# Editing a minibinder against a bacterial carboxymuconolactone decarboxylase family protein

Target sequence: MFSRDNLDWQSREIATVAALTSLDGVESQLRSHFGIALNTGLTATQLRALVTDLTARLGPGPGERAAASLDQVLAQRA

Starting binder: NAKKLSKKERKRRRRQEKFVKLAIDALIDELESVPSPEEREEFYKNIKSTLGAMLRNARRKGNTKLAEVLEKGLRRVDEAYRELSQ

Predicted structure:
Amino acid sequence: MFSRDNLDWQSREIATVAALTSLDGVESQLRSHFGIALNTGLTATQLRALVTDLTARLGPGPGERAAASLDQVLAQRA
Amino acid sequence: NAKKLSKKERKRRRRQEKFVKLAIDALIDELESVPSPEEREEFYKNIKSTLGAMLRNARRKGNTKLAEVLEKGLRRVDEAYRELSQ
């Protein structure tokens, strides 16, 4: 069931993931929010695109940490 | 105890600081868009948890400028939530 609340939560999770990606040391929260983002209907492809954009904005260090965190979440859910 | 950050690390920290300010703005904008009081409270708690974890991390690393940004951000989030709940 798709509702306006699900789409709104997708936007909220994108903003949250972006904030968490900016620092190392919060990977546990980052992984949790990648999971929530998937639960709200964001796809792995969309989240990889987000990580690519964040890498361009924040640099390869934060980007690689985010990609690894996303990989871990996707592997656990496969 | 002087913080001897490389030029590369200082540039990275400034980039991080600017991004965090924008992220806080985005989180507040999203909070203001939540029409349901129950969902708004849930998201408010999420923002506080997220920025709180980031603040603790910045303090552990001695990144006092980023900590100040996050402290101000938390105050801005609290103020926005209080106004929306009135």
């Amino acid at each position: 069931m798709f509702s306006r609340d699900n789409l709104d939560w997708q936007s909220r999770e994108i903003a949250t993931v972006a904030a968490l990606t900016s620092l190392d040391g919060v990977e546990s929260q980052l992984r949790s929010h990648f999971g929530i983002a998937l639960n709200t209907g964001l796809t792995a492809t969309q989240l990889r695109a987000l990580v690519t954009d964040l890498t361009a904005r924040l640099g390869p260090g934060p980007g690689e940490r985010a990609a690894a965190s996303l990989d871990q979440v996707l592997a656990q859910r496969a | 105890n002087a913080k001897k950050l490389s030029k590369k690390e200082r540039k990275r920290r400034r980039r991080q600081e600017k991004f965090v300010k924008l992220a806080i703005d985005a989180l507040i904008d999203e909070l203001e868009s939540v029409p349901s009081p129950e969902e708004r409270e849930e998201f408010y708690k999420n923002i506080k948890s997220t920025l709180g974890a980031m603040l603790r991390n910045a303090r552990r690393k001695g990144n006092t400028k980023l900590a100040e940004v996050l402290e101000k951000g938390l105050r801005r989030v609290d103020e926005a939530y209080r106004e929306l709940s009135q």

All structures and binding outcomes here are computed; none has been measured.

## Candidate 1

What does N57H do in the binder's second helix?

Prediction: It is predicted to strengthen binding. Asn57 rests against target Leu23 and hydrogen-bonds to the Asp24 backbone. His57 keeps that bond, adds one to the Asp24 side chain, and lies against Asp24 and Gly25, probably gripping this loop better. N57H enters the parent sequence.

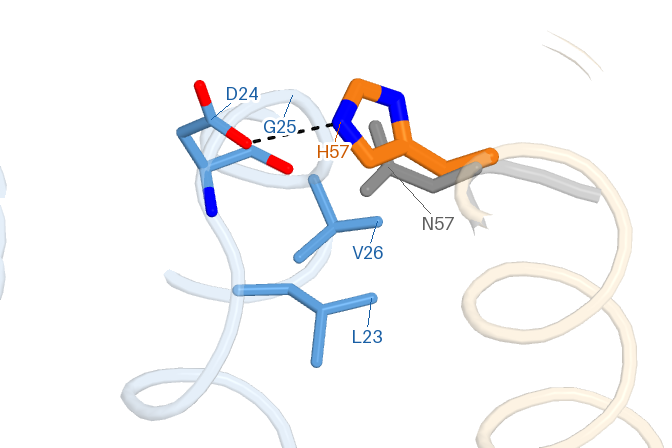
N57H beside target Leu23, Asp24, Gly25 and Val26, with the old side chain gray, the new one orange and target residues blue. Only one of the repeated predictions is pictured each time, with dashes for its possible hydrogen bonds; a bond that most other predictions lack is treated as absent in the text.

## Candidate 2

How does Q16A/N46Q fare?

Prediction: Modelled binding weakens sharply. Ala16 loses the glutamine's hydrogen bond to the target Ser22 backbone and its contact with Leu23. Asn46 only grazes target Trp9, and Gln46 finds no lasting partner. The loss at 16 is the likelier cause, though the edits are not separated.

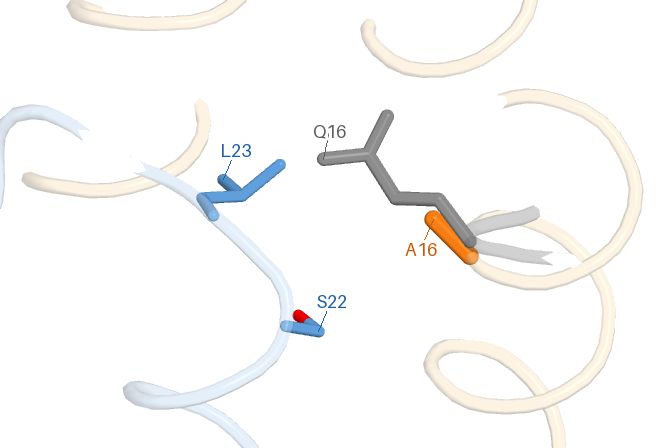
Q16A near target Ser22 and Leu23.

## Candidate 3

What follows from R15E/E30N in the first helix?

Prediction: The pair is predicted to weaken binding greatly, leaving no reliable placement. In the parent sequence, Arg15 lies against target Leu58, and Glu30 against Ser11 and Arg12. Either the charge reversal or the lost acid could be responsible.

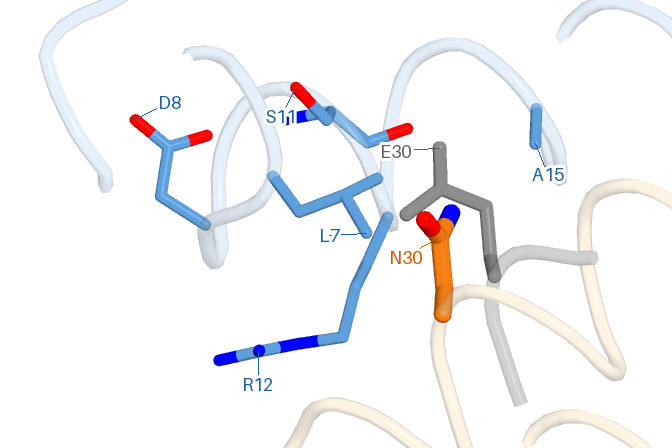
E30N near target Ser11, Arg12 and Ala15.

## Candidate 4

What happens when A23G/M54S shrinks two side chains?

Prediction: Binding is expected to weaken. Gly23 scarcely reaches target Ala19, which Ala23 contacts. Met54 covers target Ala19, Leu20 and Leu23; Ser54 keeps only Leu23 and bonds to the Asp24 backbone. That bond apparently cannot repay the lost nonpolar packing.

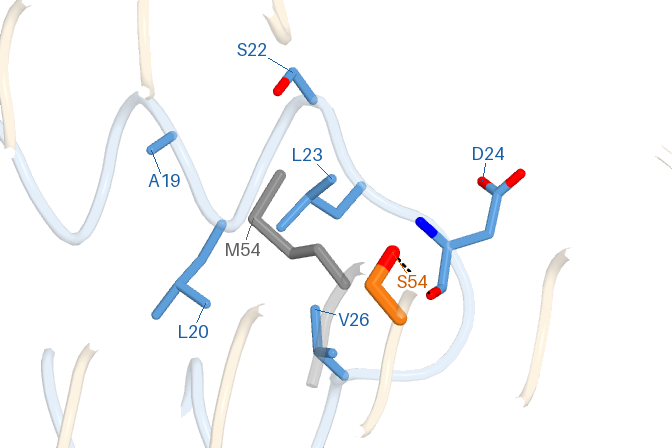
M54S near target Ala19, Leu20, Leu23 and Asp24.

## Candidate 5

How does Q16F/E39K affect binding?

Prediction: A large weakening is predicted, and the pose becomes uncertain. A phenylalanine side chain cannot make Gln16's hydrogen bond to target Ser22. Lys39 puts positive charge where Glu39 forms a salt bridge with target Arg12. Both could contribute.

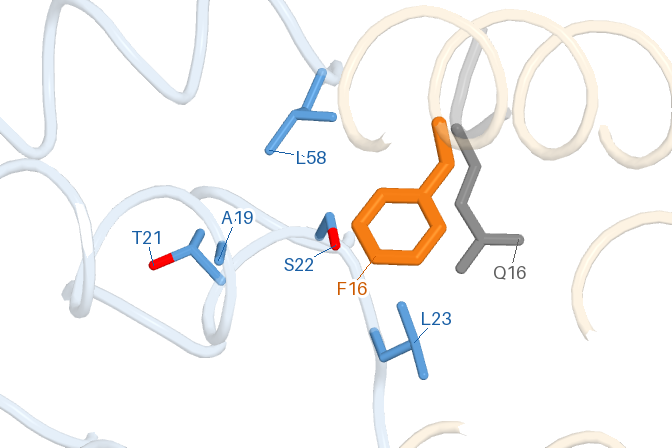
Q16F, laid onto the parent's pose, near target Ser22 and Leu23.

## Candidate 6

What does A53G do in the second helix?

Prediction: It is predicted to weaken binding severely, with no dependable docking. Ala53 sits against target Gln29. Glycine removes that methyl group and can loosen a helix, which this parent sequence may tolerate poorly.

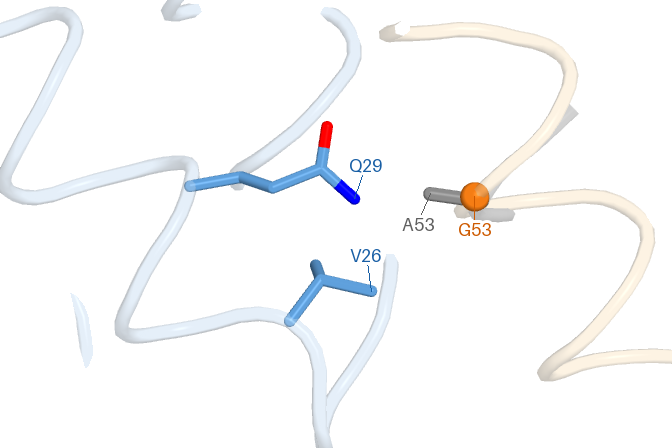
A53G near target Val26 and Gln29.

## Candidate 7

What comes of the charge reversal E42K?

Prediction: Computed binding is much weaker, and no clear pose emerges. Glu42 lies against target Trp9. Lysine can also pack on aromatic rings, so this contact alone does not explain the result.

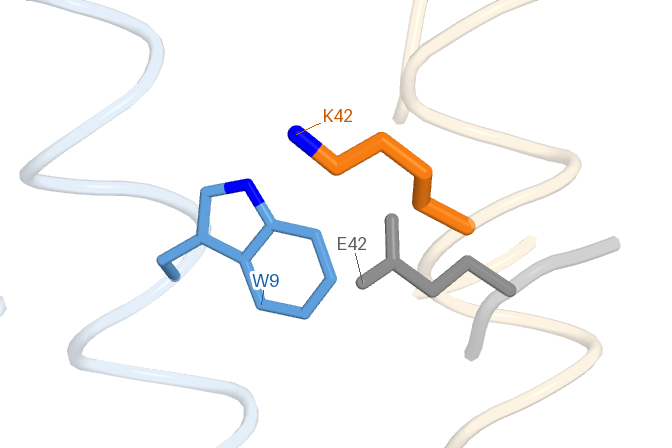
E42K beside target Trp9.

## Candidate 8

How does F19L/A23R/A26G play out along the first helix?

Prediction: Together the edits are predicted to weaken binding greatly; the binder's position is unresolved. Phe19 spans target Ala18, Ser22, Leu54, Arg57 and Leu58, Ala23 meets Ala19, and Ala26 brushes Ala15. A bulky, charged Arg23 may crowd the target helix, but no edit is isolated.

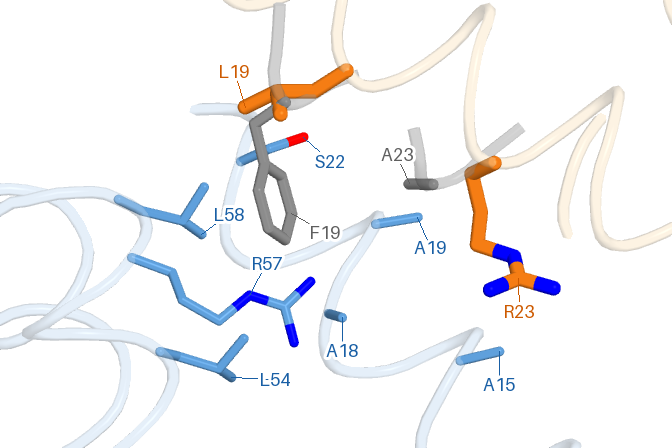
F19L and A23R near target Ala15, Ala18, Ala19, Ser22 and Leu58.

## Candidate 9

What is the effect of M54K?

Prediction: Predicted binding falls steeply, without a trustworthy pose. Lysine is about as long as methionine but brings charge to target Ala19, Leu20 and Leu23. As the serine variant also suggests, this patch seems to prefer a nonpolar partner.

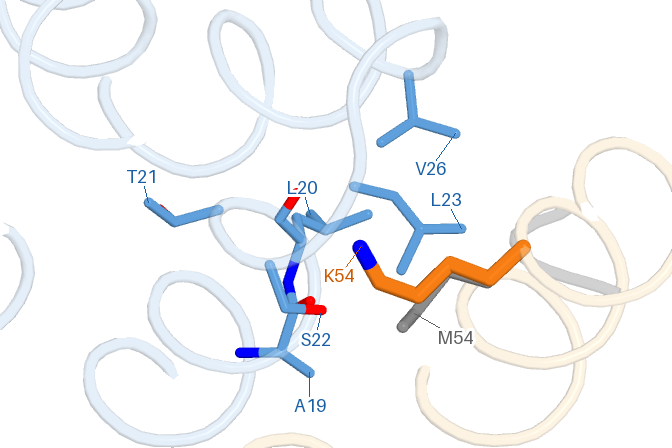
M54K, laid onto the parent's pose, near target Ala19, Leu20 and Leu23.

## Candidate 10

What does E30L do?

Prediction: It is predicted to weaken binding. The binder docks differently: Glu30 lies against target Ser11 and Arg12, whereas Leu30 only skims Ile14, Leu50 and Asp53. The original polar site may need a polar side chain.

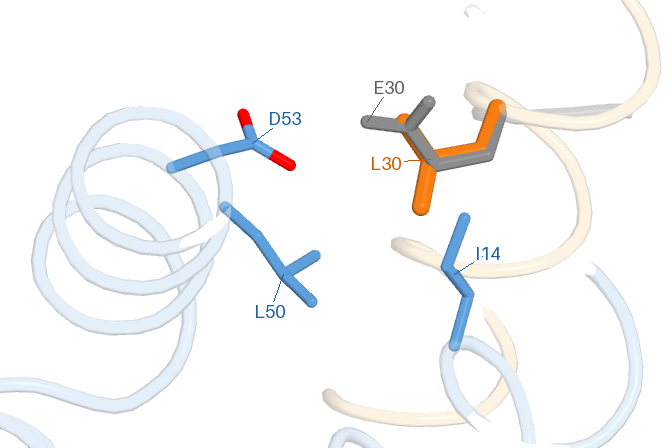
E30L near target Ile14, Leu50 and Asp53, with the old binder laid onto the new pose.

## Candidate 11

How does Q16R/F19H fare?

Prediction: The model gives much weaker binding and no settled arrangement. Arginine lengthens and charges the side chain that bonds to target Ser22, while histidine puts a polar ring against target Ala18, Leu54 and Leu58. Either may disturb the fit.

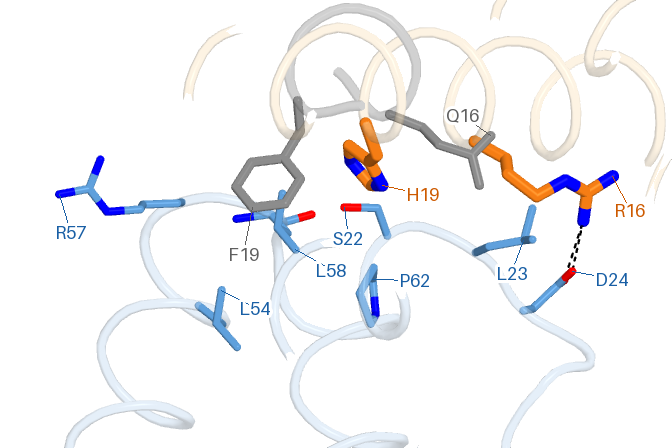
Q16R and F19H near target Ser22, Leu23, Leu54, Arg57 and Leu58.

## Candidate 12

What happens with A23Y?

Prediction: A large weakening is expected, with no convincing pose. Ala23 sits directly against target Ala19, probably leaving no room for a ring. Alanine fares better than every replacement tried here, though only tyrosine is tested alone.

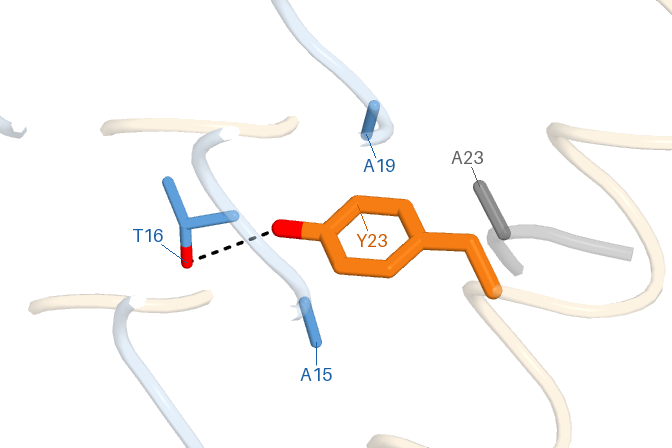
A23Y near target Ala15, Thr16 and Ala19.

## Candidate 13

What does K61R/A80L bring?

Prediction: It is predicted to strengthen binding greatly. Lys61 hardly reaches target Asp24 in the parent sequence, while Arg61 forms a salt bridge with it. Position 80, in the third helix, makes no lasting target contact either way. The pose shifts, bringing binder Phe19 onto target Ala19 and Ala26 onto Arg12. The bridge is a plausible cause, but Leu80 could act through the fold. Both edits carry forward.

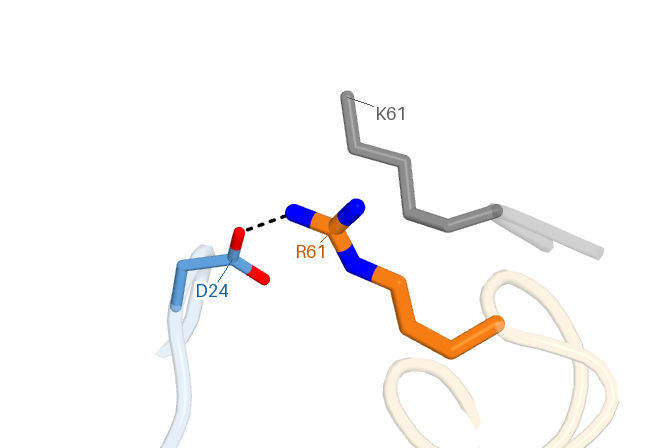
K61R beside target Asp24.

## Candidate 14

How does the new parent sequence respond to E30N/E68R?

Prediction: Modelled binding weakens markedly. Glu30 lies among target Trp9, Arg12 and Glu13; in a shifted pose, Asn30 bonds to Ser11 and the Arg12 backbone. Binder Arg15 loses its bond to the target Arg57 backbone. Position 68 stays off the interface, and the share of each edit is unclear.

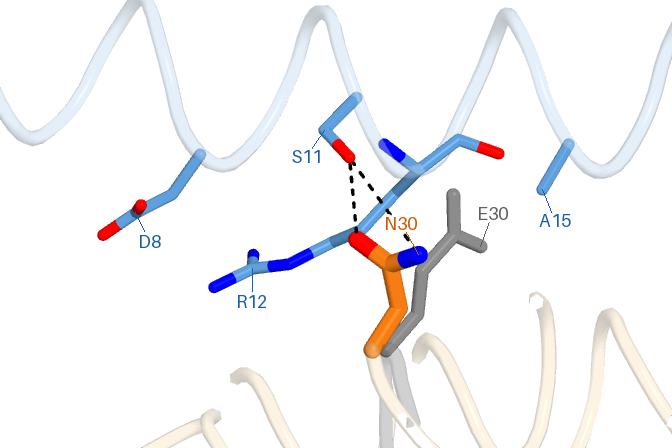
E30N near target Ser11 and Arg12, with the old binder laid onto the new pose.

## Candidate 15

What follows from Q16R/D29E/V34Q?

Prediction: The combination is predicted to weaken binding greatly. Arg16 keeps the bond to the target Ser22 backbone but packs less there, and Gln34 largely loses Val34's contact with Trp9. Binder Arg60 also releases the target Asp24 backbone. These losses seem to outweigh Glu29's new salt bridge with target Arg12.

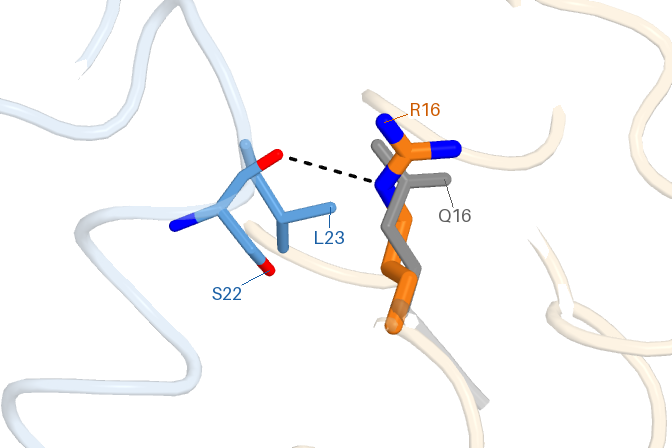
Q16R near target Ser22 and Leu23.

## Candidate 16

What does S33I/F43D do?

Prediction: Computed binding is essentially unchanged, and the parent sequence stays. Ile33 lies against target Trp9 as Ser33 does, while Asp43 gives up Phe43's contact with that ring. Either the edits offset each other or neither matters much.

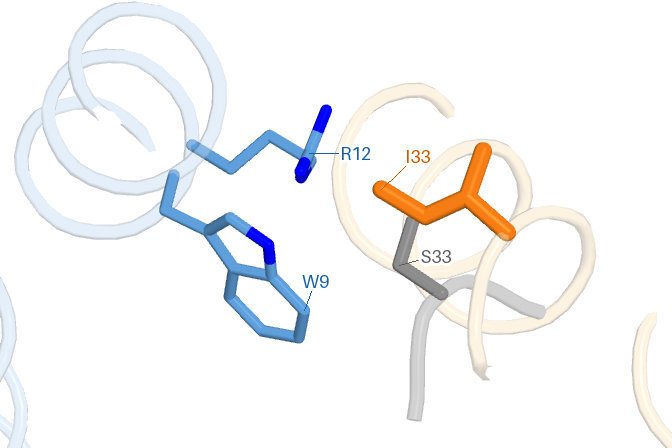
S33I near target Trp9 and Arg12.

## Candidate 17

What is the effect of L22A in the first helix?

Prediction: Binding is predicted to weaken substantially. Leu22 only grazes target Ala15, and Ala22 has no steady partner. Yet the pose shifts, and binder Phe19 leaves target Ala19 while Ala26 leaves Arg12. Leucine may help position the helix indirectly.

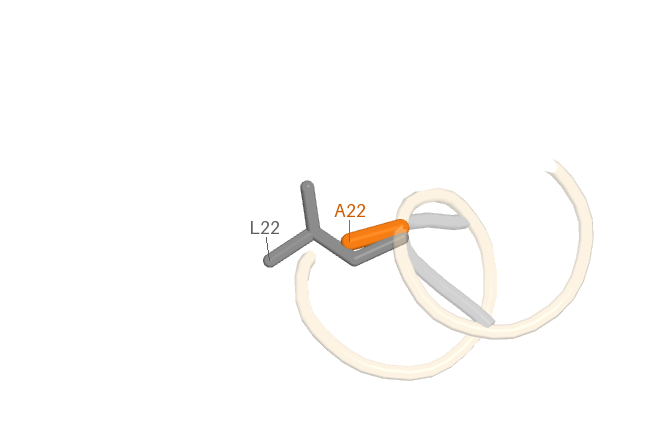
L22A, with the old binder laid onto the new pose and no target residue near enough to draw.

## Candidate 18

How does F19L/E30N/A53G fare?

Prediction: It is predicted to strengthen binding. Leu19 keeps target Ala18 and Ala19 but gives up Ser22 and Leu58. Asn30 hydrogen-bonds to target Arg12 and Glu13, where Glu30 faced Glu13's like charge. Gly53 nearly loses target Gln29, and binder Ser33 gains a bond to Trp9.

Relief of repulsion may help, but no edit is isolated. Each appears in an earlier losing candidate, A53G by itself, so their effects seem to depend on the surrounding sequence and pose. All three are kept.

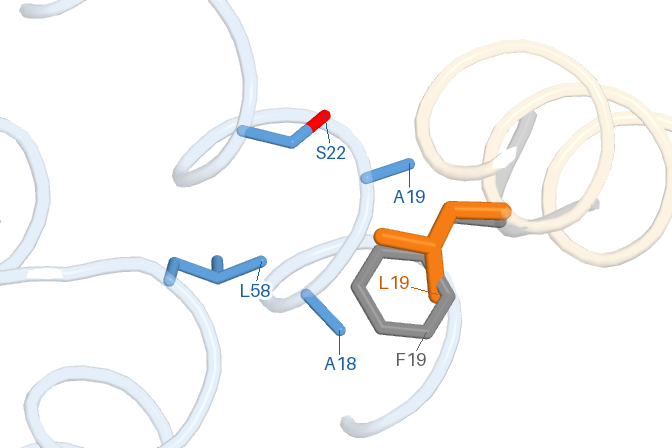
F19L near target Ala18, Ala19, Ser22 and Leu58.

## What this target wants

Candidate 18 is the best overall, carrying F19L/E30N/A53G/N57H/K61R/A80L. Its interface is modelled with confidence, and its predicted binding is far stronger than the starting binder's.

Final binder: NAKKLSKKERKRRRRQEKLVKLAIDALIDNLESVPSPEEREEFYKNIKSTLGGMLRHARRRGNTKLAEVLEKGLRRVDELYRELSQ

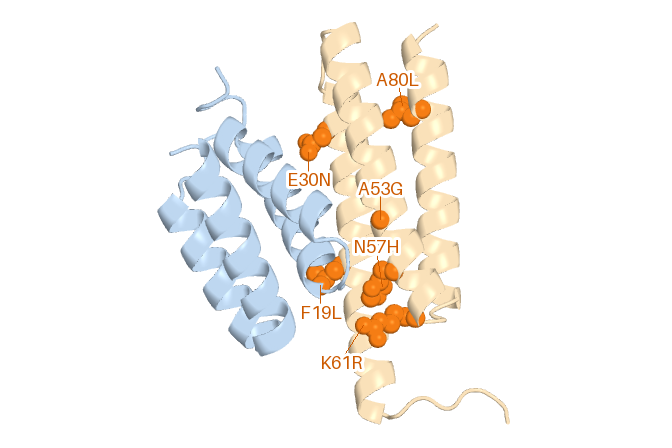
The final complex, with the target pale blue, the binder pale orange and side chains that differ from the start as orange spheres.

The predictions favor a nonpolar center with polar contacts on either side. Binder Leu19 and Met54 cover target Ala18, Ala19, Leu20 and Leu23. At target Asp24, they favor a hydrogen-bonding histidine at binder position 57 and, less certainly, a salt-bridging arginine at 61. Binder Arg15 and Gln16 bond to the backbone of target Arg57 and Ser22 and appear worth keeping, though neither is edited alone.

At the other end, binder Ser33, Val34 and Phe43 meet target Trp9, while Asn46 and Thr50 bond to His33. Position 30 seems to need a polar side chain, with asparagine bonding to target Arg12 and Glu13 in the final pose.

The predictions argue against bulk at binder position 23, charge at 54, leucine at 30, lysine at 42 and trimming Leu22. They support Leu19, Asn30 and Gly53 only together, on the later parent sequence.